# Side-chain changes in a minibinder against a VbhA domain protein

The target is an antitoxin VbhA domain-containing protein from Planctomycetia, possibly a single domain of it. Its site is a largely helical surface with adjoining loops, mixing nonpolar and charged side chains.

Target sequence: MATATTASALNRMLDPPSRSLSVEAARVIVALEIDAALQDRIEELADRCNEGMLTPEERAEYDGYVEGAEILSLLKLKARRLLGGRDVA

Starting binder, 70 residues: SPVLNRAIDELVELIMRIKEKAAEQGVEPSEEVQRIMRKGLLMLAFPGPGQPPTAEEVRTLIEALRELEQ

Predicted starting complex, target first:
């Protein structure tokens, strides 16, 4: 998982550009998906992580997905606010 | 779903607040808190095909994080 410092920095970096998104760009961002095979892989690694069974290579792969999830979740949050939030309706 | 979207926003904001507080204090959150935050982020970013998270699932994670941070 991304460190607390990394998550805070990402939030600061993404906030100004998110306010400049067009409605169309925001809709694309909210709708972003990964393919089913990648989804299955991430779920497998998450299960192995919870069981303490990740190899070092799997840990590195998993950490990358968690970091990606943090970025995407933040970006989707900011995009959703632009589309239907109280200040951007 | 407005109810689900509100719960999602609350969870993301809570996770960000926990991470910001930890960074300011120079102390990592507990392993259990980190596990719940990872579960939340993955659930929100990469839900199963055709199965978005439910508001109940999201609220369960919010409650767990709040309890551990209190």
């Amino acid at each position: 998982m991304a460190t607390a410092t990394t998550a805070s920095a990402l939030n600061r970096m993404l906030d100004p550009p998110s306010r400049s998104l067009s409605v169309e760009a925001a809709r694309v961002i909210v709708a972003l998906e990964i393919d089913a095979a990648l989804q299955d892989r991430i779920e497998e690694l998450a299960d192995r992580c919870n069981e303490g069974m990740l190899t070092p290579e799997e840990r590195a792969e998993y950490d990358g997905y968690v970091e990606g999830a943090e970025i995407l979740s933040l970006l989707k949050l900011k995009a959703r606010r632009l589309l239907g939030g109280r200040d951007v309706a | 779903s407005p109810v689900l979207n509100r719960a999602i926003d609350e969870l993301v904001e809570l996770i960000m607040r926990i991470k910001e507080k930890a960074a300011e204090q120079g102390v990592e959150p507990s392993e259990e808190v980190q596990r719940i935050m990872r579960k939340g982020l993955l659930m929100l970013a990469f839900p199963g095909p055709g199965q978005p998270p439910t508001a109940e699932e999201v609220r369960t994670l919010i409650e767990a994080l709040r309890e551990l941070e209190q």

The binder meets this site with its first two helices and the loop after them. All structures and binding outcomes here come from computation, not experiment. Changes are always in the binder, and each mutant is made from and compared with the reference, the best design so far.

## L44V + F46L + P49A

Binder L44 ends helix 2 and grazes target S73. In the loop, F46 rests against target I34, I42, A69 and L72, while P49 brushes A36 and Q39. Computed binding goes down, and the mutant has no reliable pose. Leucine may fill this nonpolar patch less well here, but its effect is not isolated.

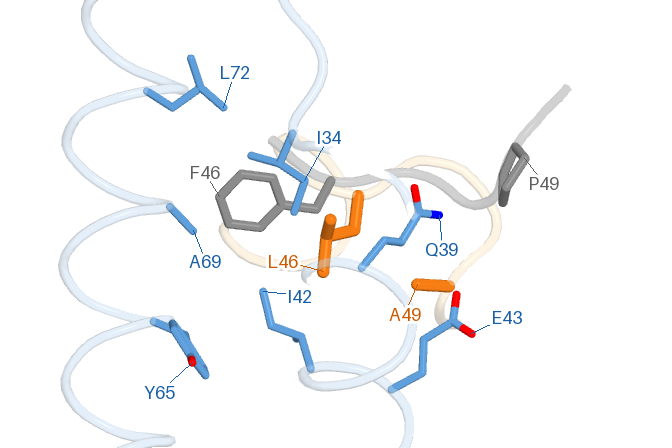
F46L and P49A near target I34, Q39, I42 and L72, with old side chains gray, new ones orange and target residues blue. Each close-up shows one of several predicted models, with close polar atoms joined by dashes; only those that persist from model to model count as bonds in the text.

## E13L + R38M + L41Y + P47I

Binder E13, in helix 1, forms a salt bridge with target R81. In helix 2, R38 contacts target M1 and V66, and L41 contacts E70; the backbone of loop residue P47 hydrogen-bonds to target Q39. Computed binding goes down sharply, with no dependable placement. Leucine cannot keep the salt bridge, one of several possible causes.

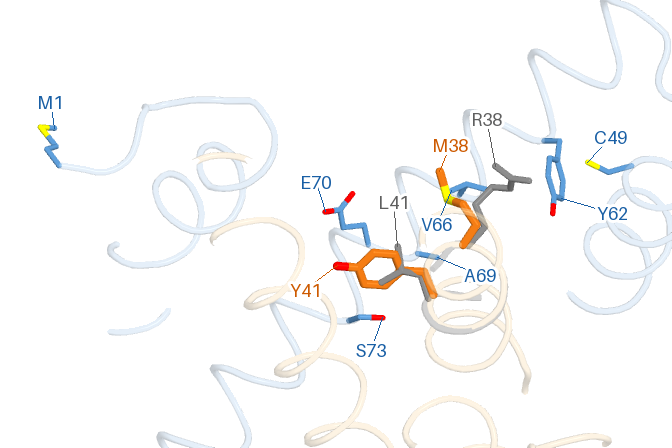
L41Y and R38M near target M1, Y62, V66 and E70.

## K19G + M37S + L42M + A45V

Binder K19, in helix 1, pairs with target E70, hydrogen-bonds to the A2 backbone and touches A4 and A7. In helix 2, M37 meets target M1, L42 meets I42, Y62 and V66, and A45 meets A69 and L72. The mutant cannot be placed with confidence, and computed binding goes far down. Glycine removes the lysine's interactions, and branched valine may crowd position 45.

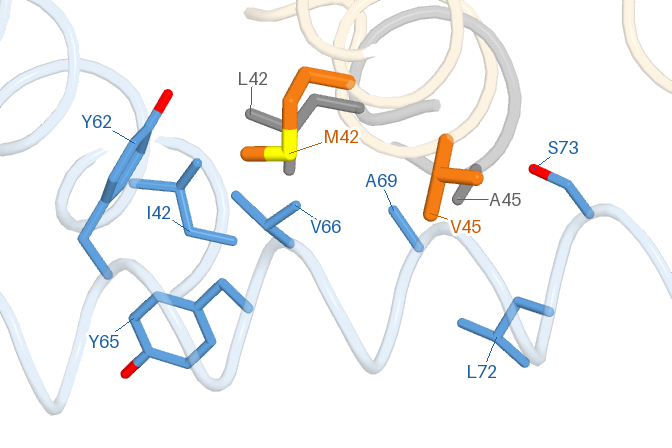
L42M and A45V near target I42, Y62, A69 and L72.

## E13R + R35E + R38Y + F46P

These changes replace the binder's partner for target R81, a helix 2 arginine grazing N50, the arginine against M1 and V66, and the ring on the nonpolar patch. Computed binding goes down steeply, leaving the pose uncertain. R13 could repel target R81, and proline offers much less nonpolar surface than phenylalanine.

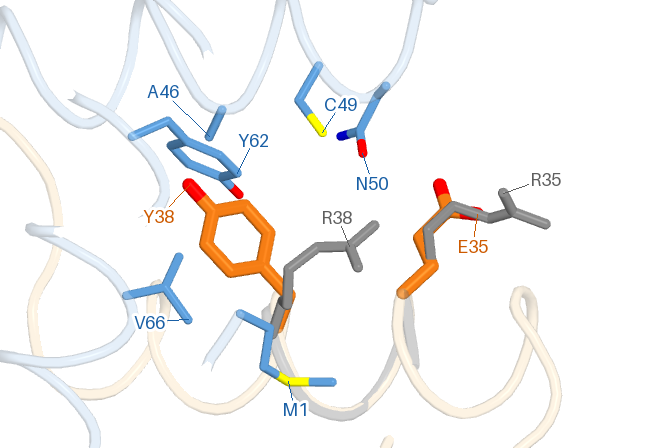
R38Y and R35E laid onto the reference pose, near target M1, N50, Y62 and V66.

## A45G

The methyl group of binder A45, at the end of helix 2, sits against target A69 and L72. Without it, computed binding goes up, and this mutant becomes the reference.

The G45 backbone hydrogen-bonds to target S73 and K76. Binder F46 trades target I42 for Y65 and G68, and P47 gains a backbone-to-backbone hydrogen bond with target I34. Glycine probably lets the main chain approach more closely and the loop settle differently.

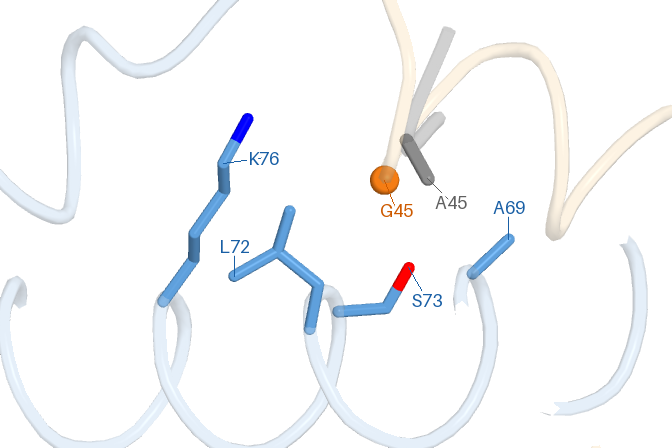
A45G beside target A69, L72, S73 and K76.

## E20D

Binder E20, in helix 1, lies against target A4. Computed binding is essentially unchanged, so the reference stays. D20 hydrogen-bonds to target S8, while binder N5 loses touch with target R80. Either acid appears acceptable here.

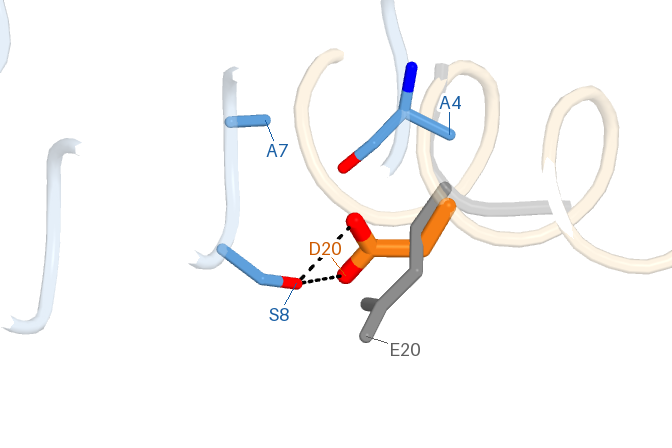
E20D beside target A4, A7 and S8.

## L44V + F46L + P47K + P49A

Binder L44 grazes target S73 and K76, and F46 covers I34, Y65, G68, A69 and L72. P47 touches target E33 and bonds to the I34 backbone, while P49 meets D35 and A36. Computed binding goes up, and all four changes are carried forward.

L46 contacts target I34 and A69, takes over the I34 backbone bond and hydrogen-bonds to Q39. K47 lies against target Q39 and bonds through its backbone to K76, and binder G48 and Q51 gain hydrogen bonds to target E33. V44 and A49 touch only lightly. Three of these changes lowered computed binding in the starting design, so their value seems to depend on G45, K47 or both.

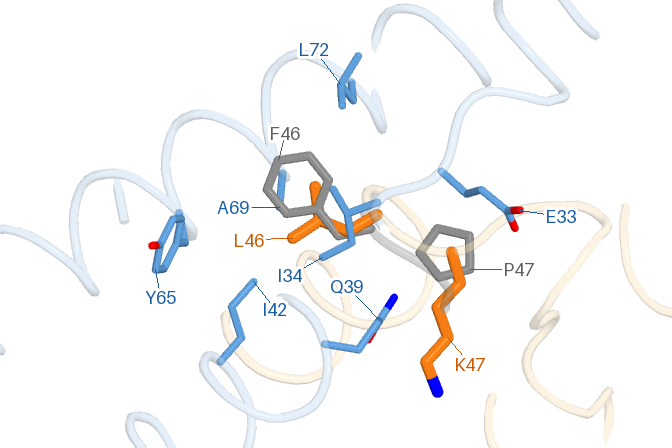
F46L and P47K near target E33, I34, Q39 and A69.

## N5S + E20A + G45E

In helix 1, binder N5 touches target R80 and E20 grazes S8; G45 bonds through its backbone to target S73 and K76. Computed binding goes down.

S5 and A20 make no lasting contact. E45 touches target A69 and L72, hydrogen-bonds to S73 and forms a salt bridge with K76, but binder L46 loses its backbone bond to target I34. A side chain at 45 may displace the loop despite its attractive contacts, although the helix 1 changes could also contribute.

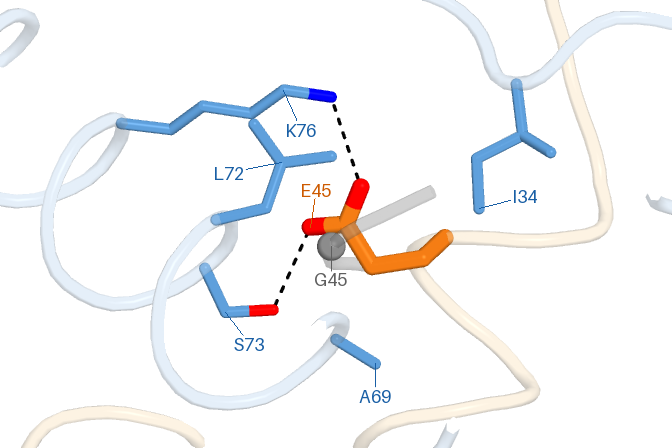
G45E beside target A69, L72, S73 and K76.

## D9G + R38Q + L42M + K47L

Binder D9, in helix 1, touches target L77 and pairs with R80. R38 and L42 share target Y62 and V66, with L42 also reaching I42 and Y65, and K47 engages Q39 and K76. A large loss follows: computed binding goes down and no trustworthy pose emerges. Glycine removes a salt bridge and may loosen the helix, though the cause is unresolved.

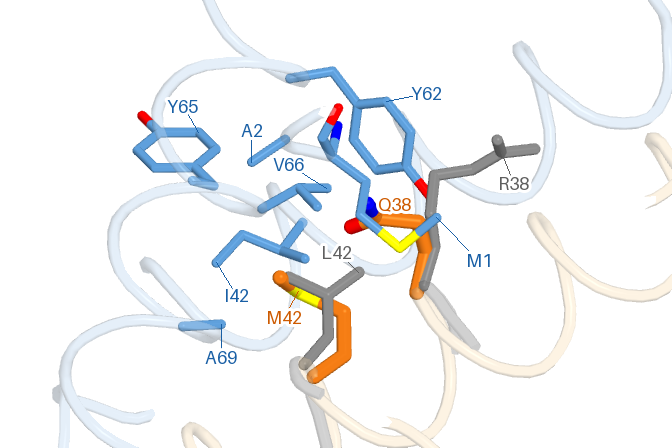
L42M and R38Q laid onto the reference pose, near target I42, Y62, Y65 and V66.

## E28P + K47P + G48V

Binder E28, in the loop between helices 1 and 2, has no persistent target contact. K47 engages target Q39 and K76, and the G48 backbone bonds to E33. Computed binding goes up, making this the new reference.

The restored P47 and the neighboring A49 both touch target E33 and form backbone-to-backbone hydrogen bonds with I34, while V48 rests against Q39. These replace backbone bonds from binder L46, G50 and Q51. P28 stays off the interface. Proline and valine may stiffen the loop in a shape that suits the target backbone, but no change can be credited alone.

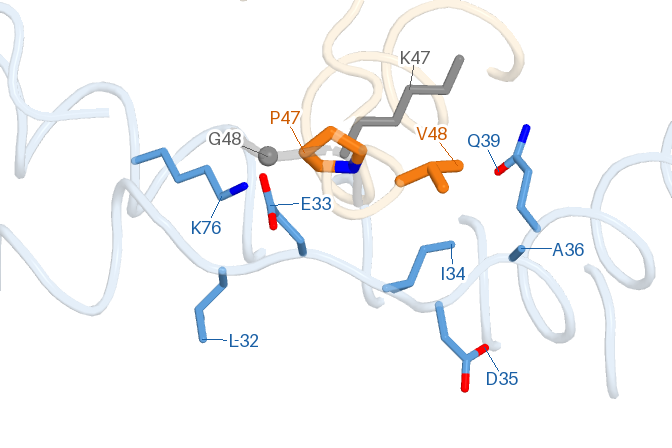
K47P and G48V near target E33, I34, Q39 and K76.

## E13D

Binder E13 supplies the salt bridge to target R81. With the shorter acid, computed binding holds about level, and the reference is kept. D13 retains the bridge, suggesting that charge matters more than reach here.

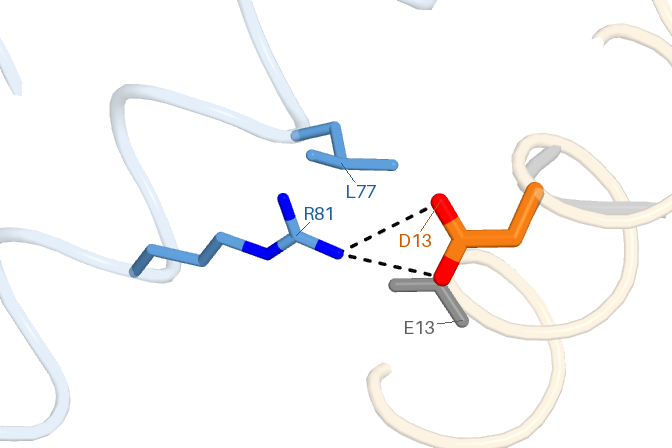
E13D beside target L77 and R81.

## L42F + L46F + V48I + A49P

Binder L42 sits among target I42, Y62, Y65, V66 and A69, and L46 against I34 and A69. V48 meets target Q39, and A49 bonds to the I34 backbone. Computed binding goes down by a wide margin.

F42 keeps the same partners and F46 reaches more of the nonpolar patch, but I48 only skims the target. Both P47 and P49 lack the backbone bond to target I34. Proline has no amide hydrogen to donate, and the rings may push the loop out of register.

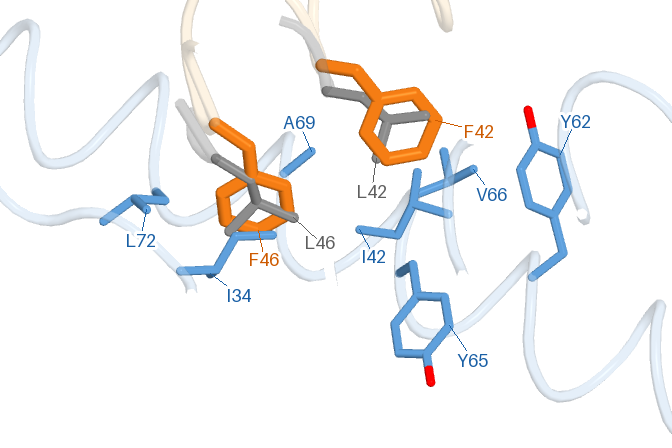
L46F and L42F near target I34, I42, Y62, Y65 and L72.

## N5Q

Binder N5 lies against target R80 near the start of helix 1. Lengthening it by one methylene sends computed binding far down. The pose shifts, Q5 finds no stable partner, and binder E13, K19 and R35 lose contacts with target R81, A7 and N50, respectively. The N5 contact also disappeared in E20D without penalty, so the shift is the likelier cause; the contacts do not explain why it occurs.

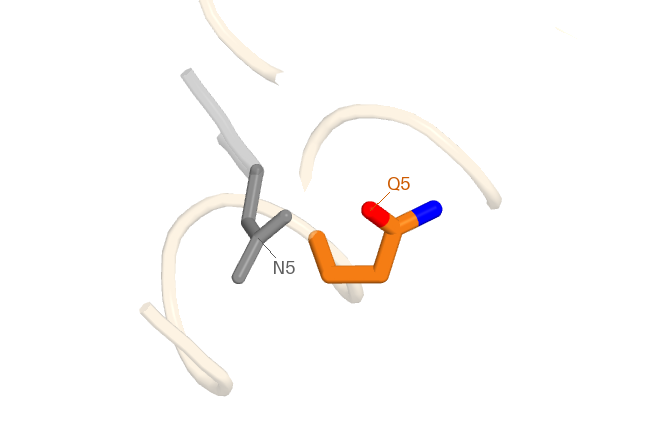
N5Q with the old binder laid onto the new pose, and no target residue close enough to draw.

## R38S + L46F + A49R

Binder R38 contacts target Y62 and V66, L46 contacts I34 and A69, and A49 engages E33 and the I34 backbone. Computed binding goes down heavily.

S38 keeps only target V66, R49 has no consistent contact, and binder P47 loses its bond to target I34. F46 again spreads across the nonpolar patch, which apparently cannot make up for the lost backbone pairing and the shorter side chain at 38.

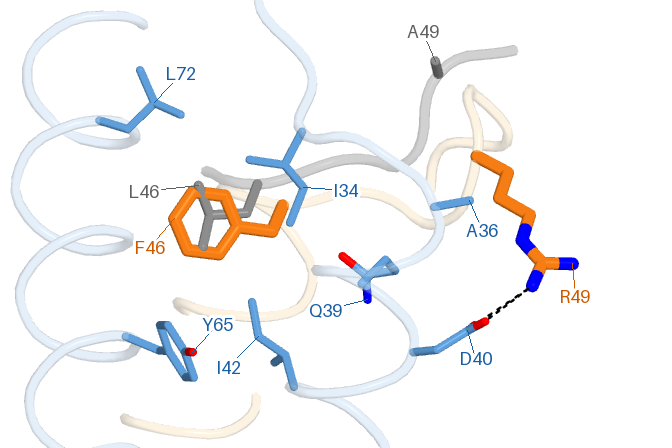
L46F and A49R near target I34, Q39, I42 and L72.

## K19L + Q34I + R38M

Binder K19 engages target A2, A7 and E70. In helix 2, Q34 brushes target M1, and R38 lies against Y62 and V66. Computed binding goes down drastically, without a credible pose. All three replacements are nonpolar, and losing the lysine's polar interactions may be enough to explain the result.

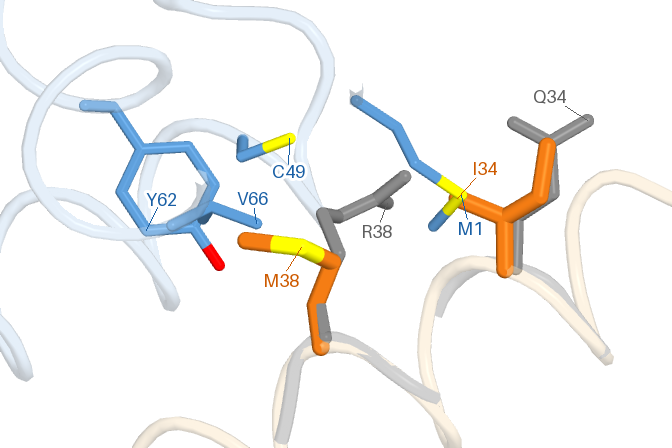
R38M and Q34I laid onto the reference pose, near target M1, Y62 and V66.

## E13I + L41E + L46R

Binder E13 pairs with target R81, L41 leans on E70, and L46 covers I34 and A69. Here computed binding goes far down and the placement is unreliable. Each change is a plausible mismatch: I13 cannot form a salt bridge, E41 brings an acid toward target E70, and R46 puts a charge on a nonpolar surface.

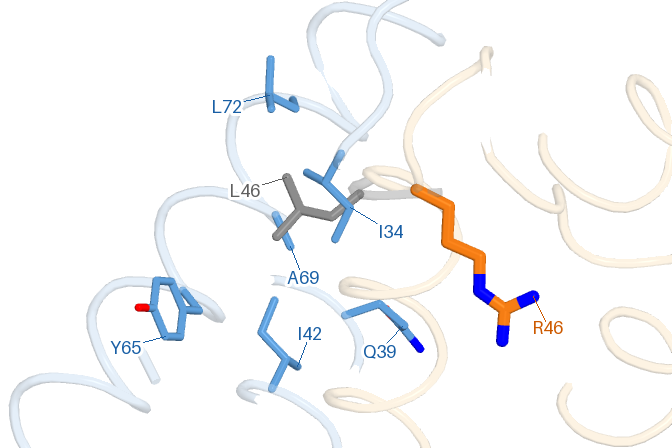
L46R laid onto the reference pose, near target I34, I42, A69 and L72.

## K19L

Binder K19 bridges to target E70, hydrogen-bonds to the A2 backbone and touches A7. With this change alone, computed binding goes down sharply and no convincing pose remains. Leucine offers nonpolar surface but neither charge nor a side-chain hydrogen-bond donor. The lysine's amino group therefore probably anchors helix 1, consistent with the earlier mutants lacking it.

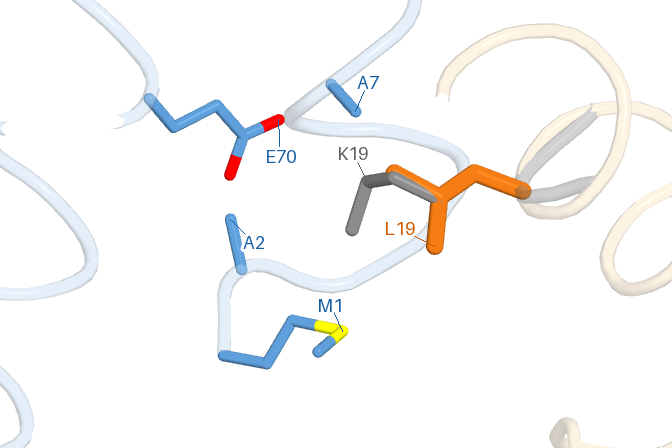
K19L laid onto the reference pose, near target M1, A2, A7 and E70.

## P2H + R38W + L46G

Binder P2, at the start of helix 1, has no regular target contact. R38 rests against target Y62 and V66, and L46 against I34 and A69. Computed binding goes down a long way, and the pose is indeterminate. Tryptophan may fit poorly where flexible arginine lay, while glycine leaves the nonpolar patch uncovered.

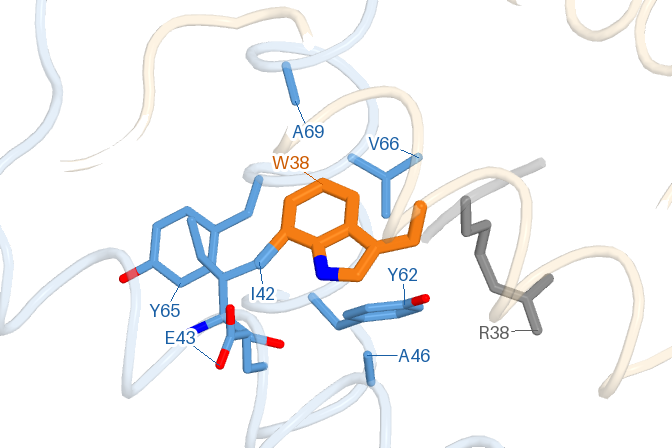
R38W near target Y62, Y65 and V66.

## A23V + R35K + R38V + L41Y

Binder A23, in helix 1, touches target A4, and R35 hydrogen-bonds to N50. R38 contacts target Y62 and V66, and L41 contacts E70. Computed binding goes down.

V23 loses its contact, K35 only grazes target N50, and V38 keeps just V66. Y41 extends to target A69 and S73, but binder M16 and L42 lose target E70 and Y65, respectively. The tyrosine's wider reach seems not to offset these losses.

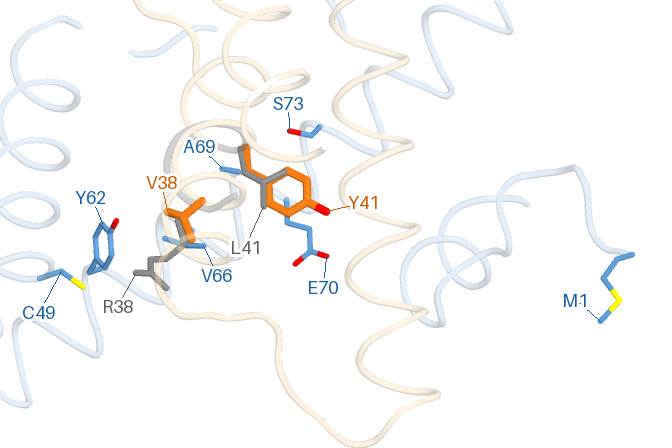
L41Y and R38V near target Y62, V66, A69, E70 and S73.

## What the predictions favor

The best design carries E28P + L44V + A45G + F46L + G48V + P49A, with the original proline back at 47. Its computed binding is far above that of the start, and its predicted interface is confident.

Final sequence: SPVLNRAIDELVELIMRIKEKAAEQGVPPSEEVQRIMRKGLLMVGLPVAGQPPTAEEVRTLIEALRELEQ

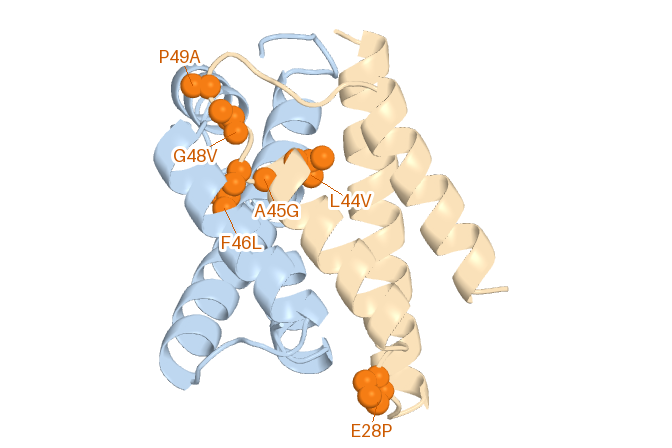
The final complex, with the target pale blue, the binder pale orange and side chains that differ from the start as orange spheres.

On binder helix 1, the predictions favor complementary charge: lysine at 19 for target E70 and the A2 backbone, aspartate at 9 for R80, and either acid at 13 for R81. Asparagine is preferred to glutamine at 5. On helix 2, they favor arginines at 35 and 38 for target N50, Y62 and V66, and leucines at 41 and 42 against the surface from Y62 to E70. Positions 9, 35, 38, 41 and 42 change only in combinations, so their requirements are less certain.

The predicted gains center on the end of helix 2 and the following loop. Glycine at 45 allows backbone bonds to target S73 and K76. With it in place, leucine at 46 covers target I34 and A69, and proline, valine and alanine at 47 to 49 lie along E33, I34 and Q39.

The predictions argue against a nonpolar residue at 19 and, less directly, against bulk at 45, loss of the acids, or loop changes that break backbone pairing with target I34. Extra side-chain contact does not appear to repay the loss of that pairing.